# Nanobody mutations against the ribonuclease P protein component

Target, the ribonuclease P protein component from the Terrabacteria group: MLEKKNRLLKRKEFSYVFHRGKRFSTKLVVLNYTPTKLPQFRVGFSVSKKIGKAVIRNKVKRRMREIVRSLKNQINDQYNYVFVARAGIEVASYDEIKQSIVYCLEKCGLTKKEPN

Starting nanobody (numbered sequentially, not by an antibody scheme): QVQLQESGGGLVQPGGSLRLSCAASGSIYGDYSIGWYRQAPGKQREPVAISFSPSTLRYAEPVKGRFTISRDNAQNKVYLQMNSLKPEDTAVYYCWLQMERDPGDSWGQGTQVTVSS

Predicted structure:
Amino acid sequence: MLEKKNRLLKRKEFSYVFHRGKRFSTKLVVLNYTPTKLPQFRVGFSVSKKIGKAVIRNKVKRRMREIVRSLKNQINDQYNYVFVARAGIEVASYDEIKQSIVYCLEKCGLTKKEPN
Amino acid sequence: QVQLQESGGGLVQPGGSLRLSCAASGSIYGDYSIGWYRQAPGKQREPVAISFSPSTLRYAEPVKGRFTISRDNAQNKVYLQMNSLKPEDTAVYYCWLQMERDPGDSWGQGTQVTVSS
């Protein structure tokens, strides 16, 4: 489970990332991100009603949250993030969603470099 | 700026087959997903079959083994072969396209499929 300190919780926090952040789109997700002064990153997930009923939306959100939890130690702590689900994600596999999230982080330079 | 034109809908008996076609035109660039959603009366629109790429095809559980999506990238067309049709497949079927770099979706007008005796 993704720890509370790594979660965007307030509407204002989401709005700030959306309005002030940079955006990168993939087939399954859109990443929005902006610098933070916090000691660790925070992440939020947005799944609109067009994706499906609440059960479907909650399932998609849970999968994205678990993926980010699994990547926690690789994610750059100097940013806050919002991942927005795109239509079609409801039939995608866990691994496809993970590849999309990883791709967003890598292409935007948002992964930690691992020195030897 | 993407236009989607569906065809091939109609009335068919249970157990029958239909083939839907969709032609995409307009400002299409880069990688895109293309496929089919459906909406029955009083229900929410749901995915049926999606081509995320020419080699990555996904199906909703109720249609697996009965429906086959195929894609012609050279002509920007997508097809849905629907076999062993059941009354619960009755719906308006919508062509759908989503470009990787464009946050918006494109939708066709829909084509009616009715499976009834």
């Amino acid at each position: 489970m993704l720890e509370k300190k790594n979660r965007l919780l307030k509407r204002k926090e989401f709005s700030y990332v959306f309005h002030r952040g940079k955006r990168f789109s993939t087939k399954l997700v859109v990443l929005n991100y902006t610098p933070t002064k916090l000691p660790q990153f925070r992440v939020g997930f947005s799944v609109s009603k067009k994706i499906g009923k609440a059960v479907i939306r909650n399932k998609v959100k849970r999968r994205m949250r678990e993926i980010v939890r699994s990547l926690k130690n690789q994610i750059n702590d100097q940013y806050n993030y919002v991942f927005v689900a795109r239509a079609g994600i409801e039939v995608a596999s866990y691994d496809e969603i993970k590849q999309s999230i990883v791709y967003c982080l890598e292409k935007c330079g948002l992964t930690k470099k691992e020195p030897n | 700026q993407v236009q989607l034109q569906e065809s091939g809908g109609g009335l068919v008996q249970p157990g029958g087959s239909l083939r839907l076609s969709c032609a995409a035109s307009g400002s299409i660039y880069g990688d895109y997903s293309i496929g089919w959603y459906r909406q029955a009366p009083g229900k929410q629109r749901e995915p049926v079959a999606i081509s995320f790429s020419p080699s990555t095809l996904r199906y909703a559980e109720p249609v697996k083994g009965r429906f086959t999506i195929s894609r012609d990238n050279a002509q920007n067309k997508v097809y849905l072969q629907m076999n062993s049709l059941k009354p619960e497949d009755t719906a308006v079927y919508y062509c759908w396209l989503q470009m990787e770099r464009d946050p918006g979706d494109s939708w066709g007008q829909g084509t009616q499929v009715t499976v009834s005796s």

All structures and binding effects described here were predicted by computation, and none was measured.

1. The first candidate carried Phe52His in the binder's CDR2. Phe52 lay against target Leu28, Gly88, Val91 and Ala92 and made a backbone hydrogen bond to target Lys27. The predicted effect on binding was strongly detrimental, so the starting design remained the parent, the best design so far. The variant could not be placed on the target with confidence, but a smaller, more polar ring probably suits this nonpolar patch poorly.

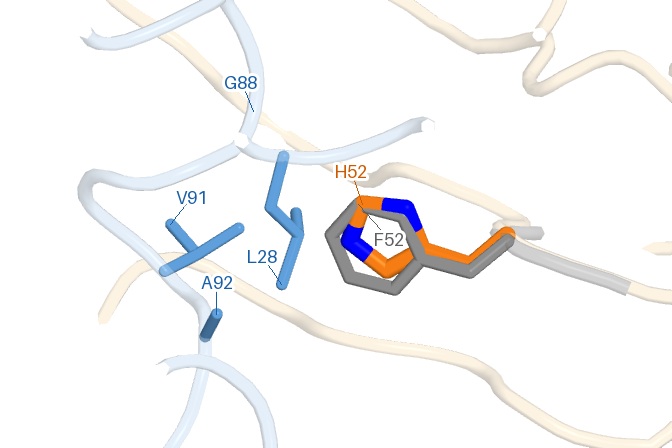
Phe52His, with the old side chain in gray, the new one in orange, and target Leu28, Gly88, Val91 and Ala92 in blue. The close-ups each come from a single predicted structure, whose polar contacts are dashed; the discussion ignores those that don't recur across predictions.

2. Gly104Ala added a methyl group to a CDR3 residue that only grazed target Arg86. In the model, it basically left binding as it was, and the parent was kept. Alanine made the same marginal contact, suggesting that the methyl had room but nothing useful to touch.

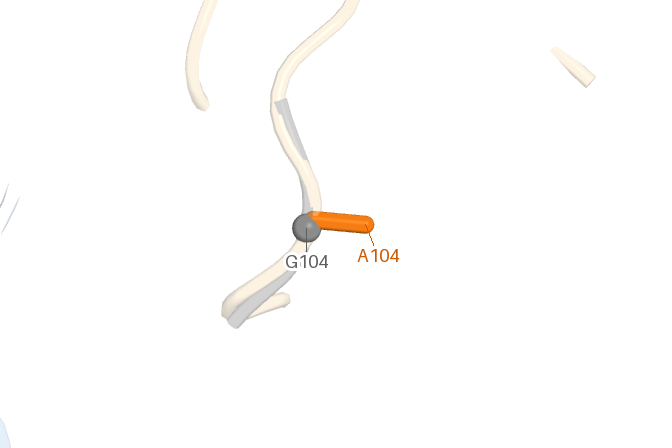
Gly104Ala, with no target residue close enough to be drawn.

3. Met99Phe changed a CDR3 residue whose backbone hydrogen-bonded to target Arg86. It improved predicted affinity for the target and was carried forward. Phe99 kept that bond, while binder Gln98 gained a hydrogen bond to the backbone of target Lys27, and binder Glu100 gained a backbone hydrogen bond to target Ser25. The ring made no contact of its own, so it may have helped by settling the loop.

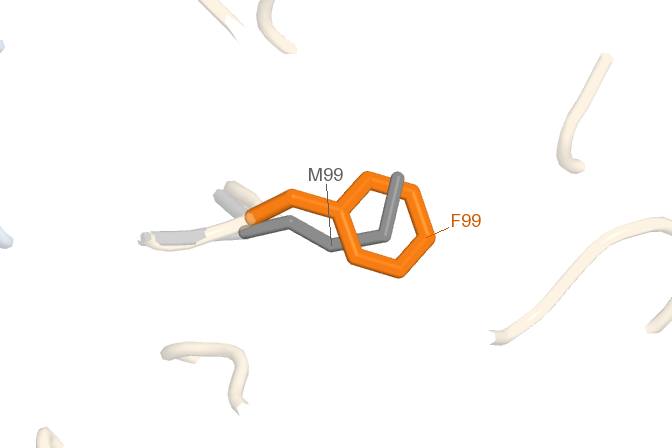
Met99Phe, with no target residue near enough to show.

4. Phe52Tyr/Pro103Phe altered both CDR2 and CDR3. In the parent, Phe52 touched target Lys27, Leu28, Gly88 and Val91, while Pro103 brushed target Arg86. The variant's predicted affinity sank far below the parent's, and it was dropped. No reliable bound arrangement emerged. The added hydroxyl, the loss of proline's rigidity or the bulk of the new ring could each have contributed.

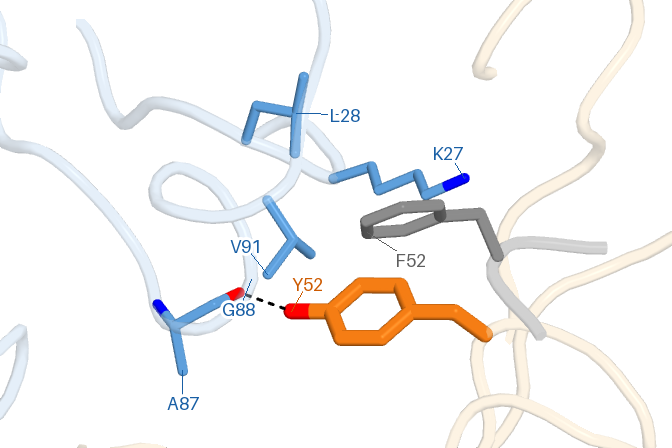
Phe52Tyr with target Lys27, Leu28, Ala87, Gly88 and Val91.

5. Asp105Tyr replaced a CDR3 residue in faint contact with target Lys50 and Ala87. Carrying it, the binder formed a weaker modelled interaction than the parent did, so the parent stayed. Tyr105 did rest against target Ala87, but an added contact need not be a net gain. The large ring may have been awkward for the loop to accommodate.

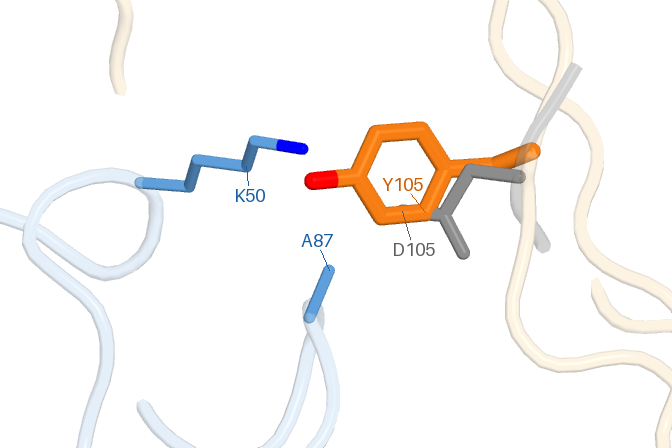
Asp105Tyr with target Lys50 and Ala87.

6. Phe52Tyr/Glu100Lys combined a new hydroxyl in CDR2 with a charge reversal in CDR3. Phe52 covered target Leu28, Gly88 and Val91, while Glu100 lay along target Thr26 and Lys27 and made backbone hydrogen bonds to target Ser25 and Arg86. The candidate was predicted to be a weaker binder than the parent and was set aside. Tyr52 traded packing against target Gly88 and Val91 for hydrogen bonds to the backbone of Gly88 and Ala92. Lys100 lacked the Ser25 bond, and binder Gln98 lost its bond to target Lys27. Poorer nonpolar contact or a positive charge near the target's Lys27 and Arg86 could be responsible, but neither mutation was tested alone.

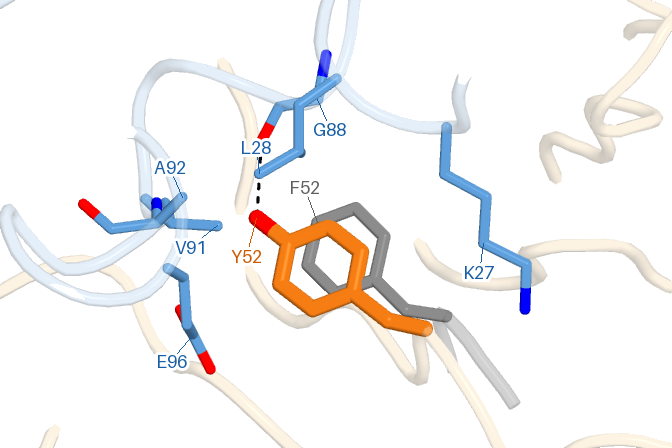
Phe52Tyr with target Lys27, Leu28, Gly88, Val91, Ala92 and Glu96.

7. Ser33Ala/Arg101Gln changed CDR1 and CDR3. Ser33 scarcely reached target Lys27, whereas Arg101 leaned on target Phe24 and hydrogen-bonded to the backbone of target Ser25. The computed effect on binding was detrimental, and neither mutation was kept. Ala33 remained peripheral, and Gln101 held the Ser25 bond but lost the Phe24 contact. The bonds from binder Gln98 to target Lys27 and from binder Glu100 to target Ser25 also disappeared. These changes point toward position 101, although the pairing leaves the cause open.

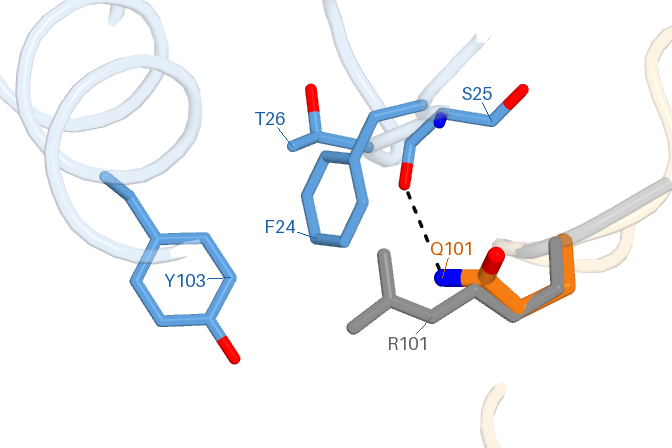
Arg101Gln with target Phe24, Ser25, Thr26 and Tyr103.

8. Arg101Asn, on its own, shortened the binder side chain that reached target Phe24 and Ser25. What it did, in the prediction, was reduce binding, so arginine stayed. Asn101 only skimmed Ser25 and no longer met Phe24, and neighboring Glu100 lost its own Ser25 bond. Both amides tried here gave up Phe24, which suggests that arginine's length and flat, charged end suit that aromatic ring.

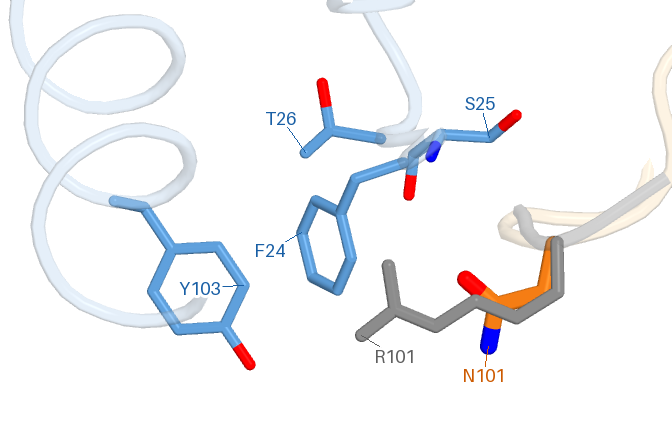
Arg101Asn with target Phe24, Ser25, Thr26 and Tyr103.

9. Tyr59Phe removed a hydroxyl from a CDR2 residue in slight contact with target Val91. It left predicted affinity for the target about as it was and was not adopted. Phe59 was just as peripheral, so the hydroxyl probably contributed little to the interface.

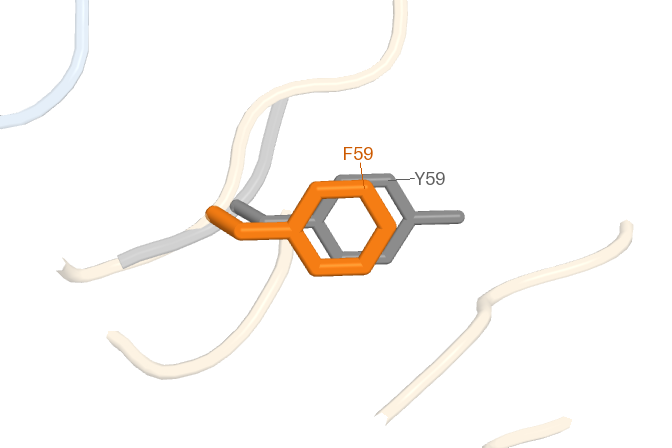
Tyr59Phe, with no target residue close enough to appear.

10. Gln98Ala/Asp102Glu changed two CDR3 residues. Gln98 lay against target Arg86 and hydrogen-bonded to it and to the backbone of target Lys27 and Ala87, while Asp102 bonded to Arg86 through its own backbone. The variant's predicted affinity rose above the parent's, and it became the new parent. Ala98 hardly touched Arg86, Glu102 kept the backbone bond, and binder Gly104 gained a backbone bond to the same arginine. The loop may have fitted around Arg86 well enough to outweigh the lost glutamine contacts, but neither mutation can be credited separately.

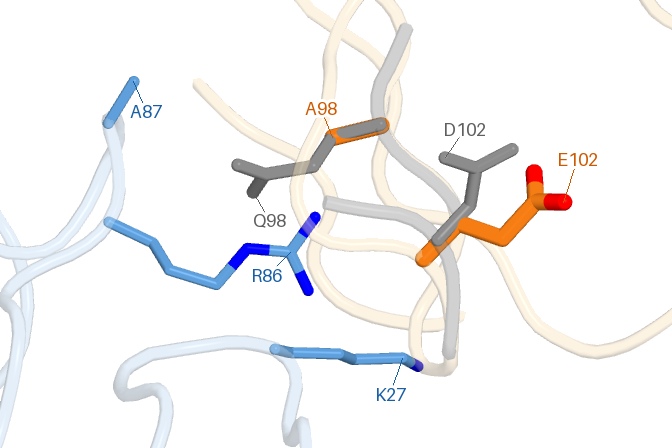
Gln98Ala/Asp102Glu with target Lys27, Arg86 and Ala87.

11. Phe99Val/Gly104Asp replaced CDR3 residues that each made a backbone hydrogen bond to target Arg86. With these mutations, the binder's modelled interaction was weaker than the parent's, and the pair was discarded. Val99 kept its bond, but Asp104 did not. Binder Asp105 gained a salt bridge with Arg86, while binder Arg101 lost a hydrogen bond that it made to target Tyr103 in the parent. Losing either the aromatic ring or glycine's flexibility may have reshaped the loop at a cost the salt bridge could not repay.

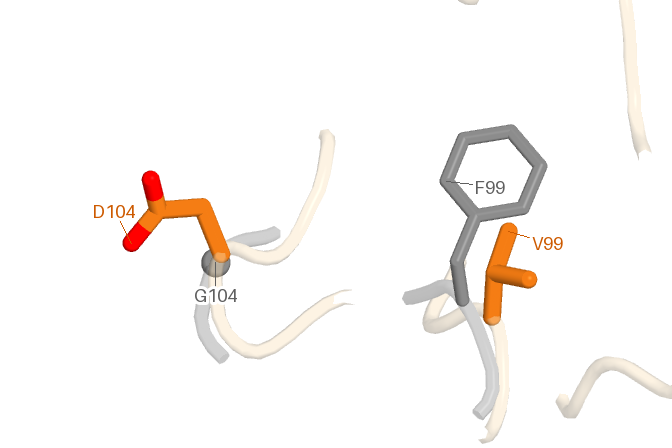
Phe99Val/Gly104Asp, with no target residue near enough to be drawn.

12. Asp105Gln put a longer, neutral side chain at a CDR3 position that just reached target Ala87. The candidate was predicted to be a much weaker binder than the parent and was dropped. Gln105 made the same faint contact, while binder Glu100 no longer rested on target Thr26. This hints at a shift in the loop, but the contacts do not explain the size of the loss.

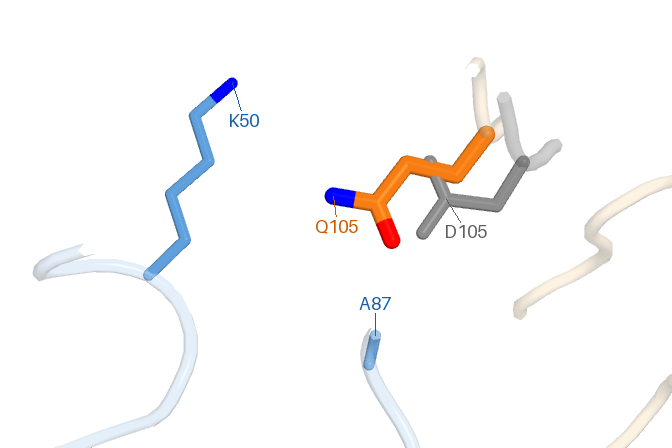
Asp105Gln with target Lys50 and Ala87.

13. Ile50Asp introduced a charge in CDR2, where isoleucine sat against target Gly88 and Val91. Its predicted effect on binding was severely detrimental, and the parent was retained. Asp50 made little contact with either residue, binder Phe52 also came away from both, and binder Gln44 lost its bond to the backbone of target Lys49. New contacts appeared, including a salt bridge from binder Asp31 to target Lys27 and packing of binder Tyr37 against target Ala87. They apparently could not offset placing a carboxylate, which prefers water, on a nonpolar surface.

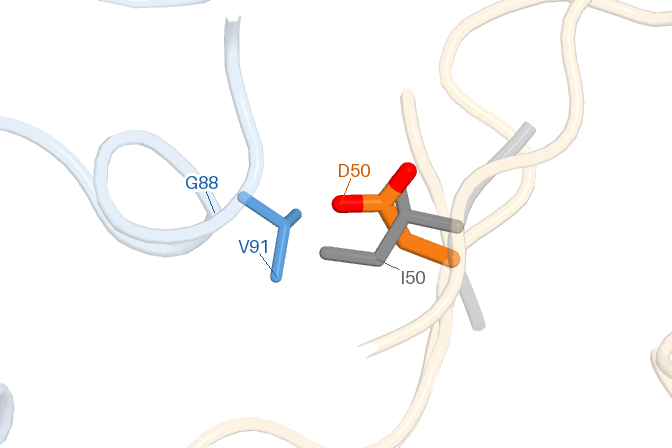
Ile50Asp with target Gly88 and Val91.

14. Asp105Asn exchanged the CDR3 carboxylate that grazed target Ala87 for an amide of nearly the same size. What this did was boost predicted binding, and the candidate became the parent. Asn105 still only grazed Ala87, so the contacts do not account for the gain. Charge removal alone cannot explain it either, since glutamine and tyrosine are also neutral. The position may favor a side chain that is both uncharged and short.

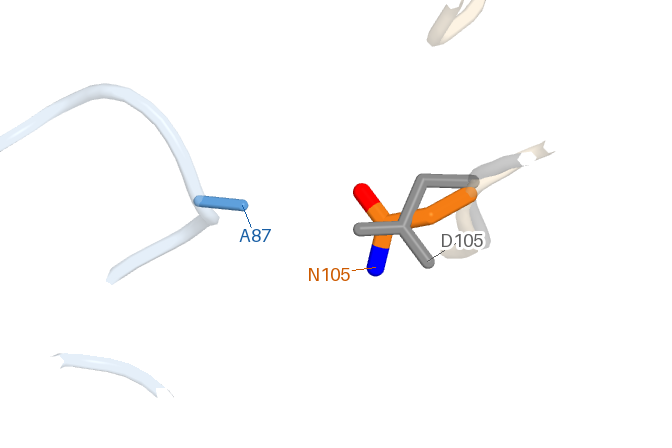
Asp105Asn with target Ala87.

15. Phe52Thr removed the CDR2 ring that covered target Leu28, Gly88, Val91 and Ala92. It greatly weakened predicted affinity for the target and was not kept. Thr52 preserved the backbone hydrogen bond to target Lys27 but none of the packing. Together with the histidine and tyrosine candidates, this suggests that the patch needs a large, fully nonpolar partner.

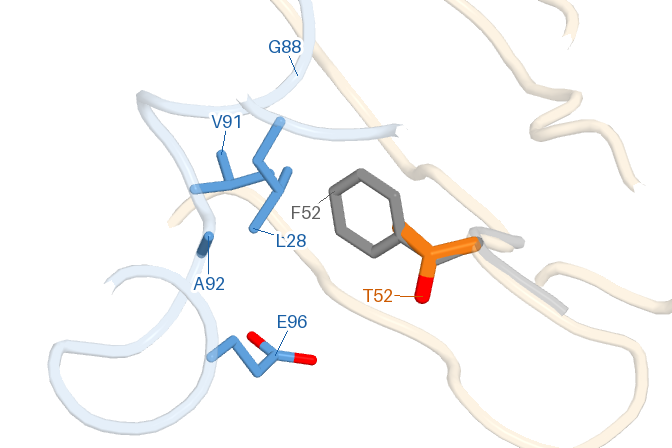
Phe52Thr with target Leu28, Gly88, Val91, Ala92 and Glu96.

16. Glu100Leu replaced the CDR3 residue that lay along target Thr26 and Lys27 and made backbone bonds to target Ser25 and Arg86. The variant's computed affinity fell far below the parent's, so glutamate stayed. Leu100 kept the packing and the Arg86 bond but lost the Ser25 bond, and binder Arg101 lost its bond to target Tyr103. The lysine candidate had also lost the Ser25 bond, so a negative charge may help position the loop on this basic part of the target.

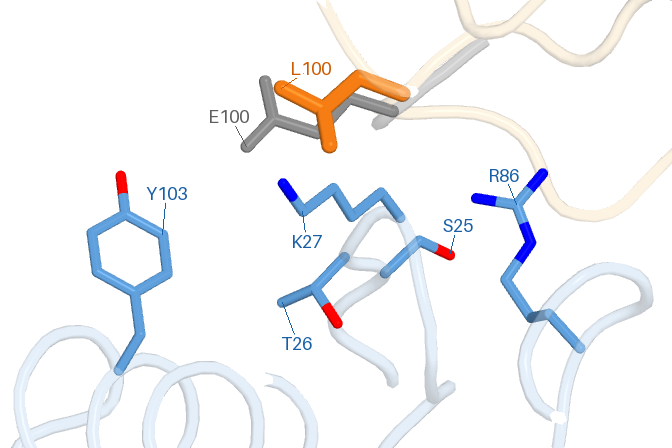
Glu100Leu with target Ser25, Thr26, Lys27, Arg86 and Tyr103.

17. Tyr32Phe took the hydroxyl off a CDR1 residue that lightly touched target Lys27. Carrying it, the binder formed a predicted interaction that roughly matched the parent's, and the parent was kept. Phe32 touched Lys27 just as lightly, consistent with a minor role for the hydroxyl.

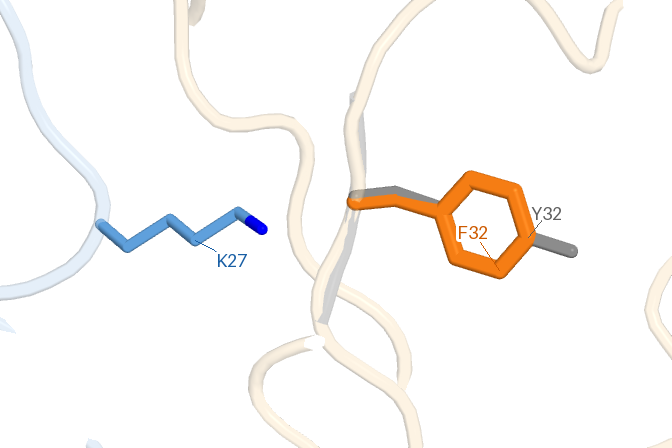
Tyr32Phe with target Lys27.

The best design overall was candidate 14, which carried Gln98Ala/Met99Phe/Asp102Glu/Asp105Asn, all in CDR3. It was predicted to bind far better than the starting nanobody, and its interface was modelled with confidence.

Final sequence: QVQLQESGGGLVQPGGSLRLSCAASGSIYGDYSIGWYRQAPGKQREPVAISFSPSTLRYAEPVKGRFTISRDNAQNKVYLQMNSLKPEDTAVYYCWLAFEREPGNSWGQGTQVTVSS

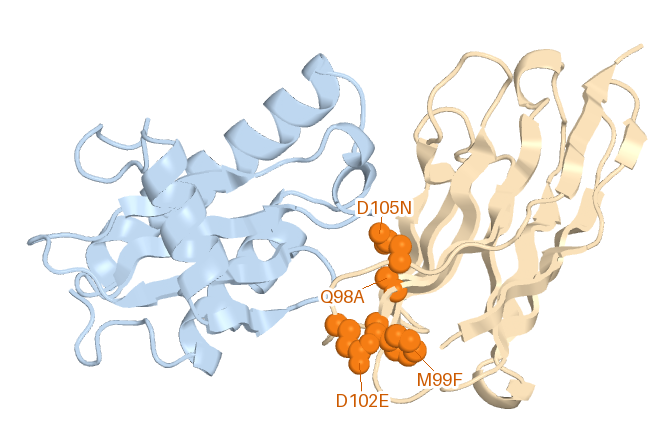
The whole final complex, with the target in pale blue, the binder in pale orange and the side chains that differ from the start as orange spheres.

Against this target, the predictions favor nonpolar cover for the patch formed by Leu28, Gly88, Val91 and Ala92. Binder Ile50 and Phe52 supplied it, and every candidate with a more polar residue at either position fared worse. Around them, binder Pro47 and Trp96 added packing, Tyr37 and Gln44 hydrogen-bonded to the target's backbone, and Arg58 formed a salt bridge with target Glu96. These surrounding positions were never mutated, so their preferences are unknown.

The predictions also favor a CDR3 that runs along target Phe24 to Lys27 and offers its backbone to target Arg86 at binder positions 99, 100, 102 and 104. The preferred side chains were an aromatic Phe99, an acidic Glu100, a long, basic Arg101 and a short, neutral Asn105, with Ala98 and Glu102 supported only as a pair. Glycine is the cautious choice at binder position 104, although alanine was tolerated in the starting design, and removing the hydroxyl at 32 or 59 made little difference. The models argue against polar residues at binder positions 50 and 52, loss of the acid at 100, a shorter side chain at 101 and a larger one at 105.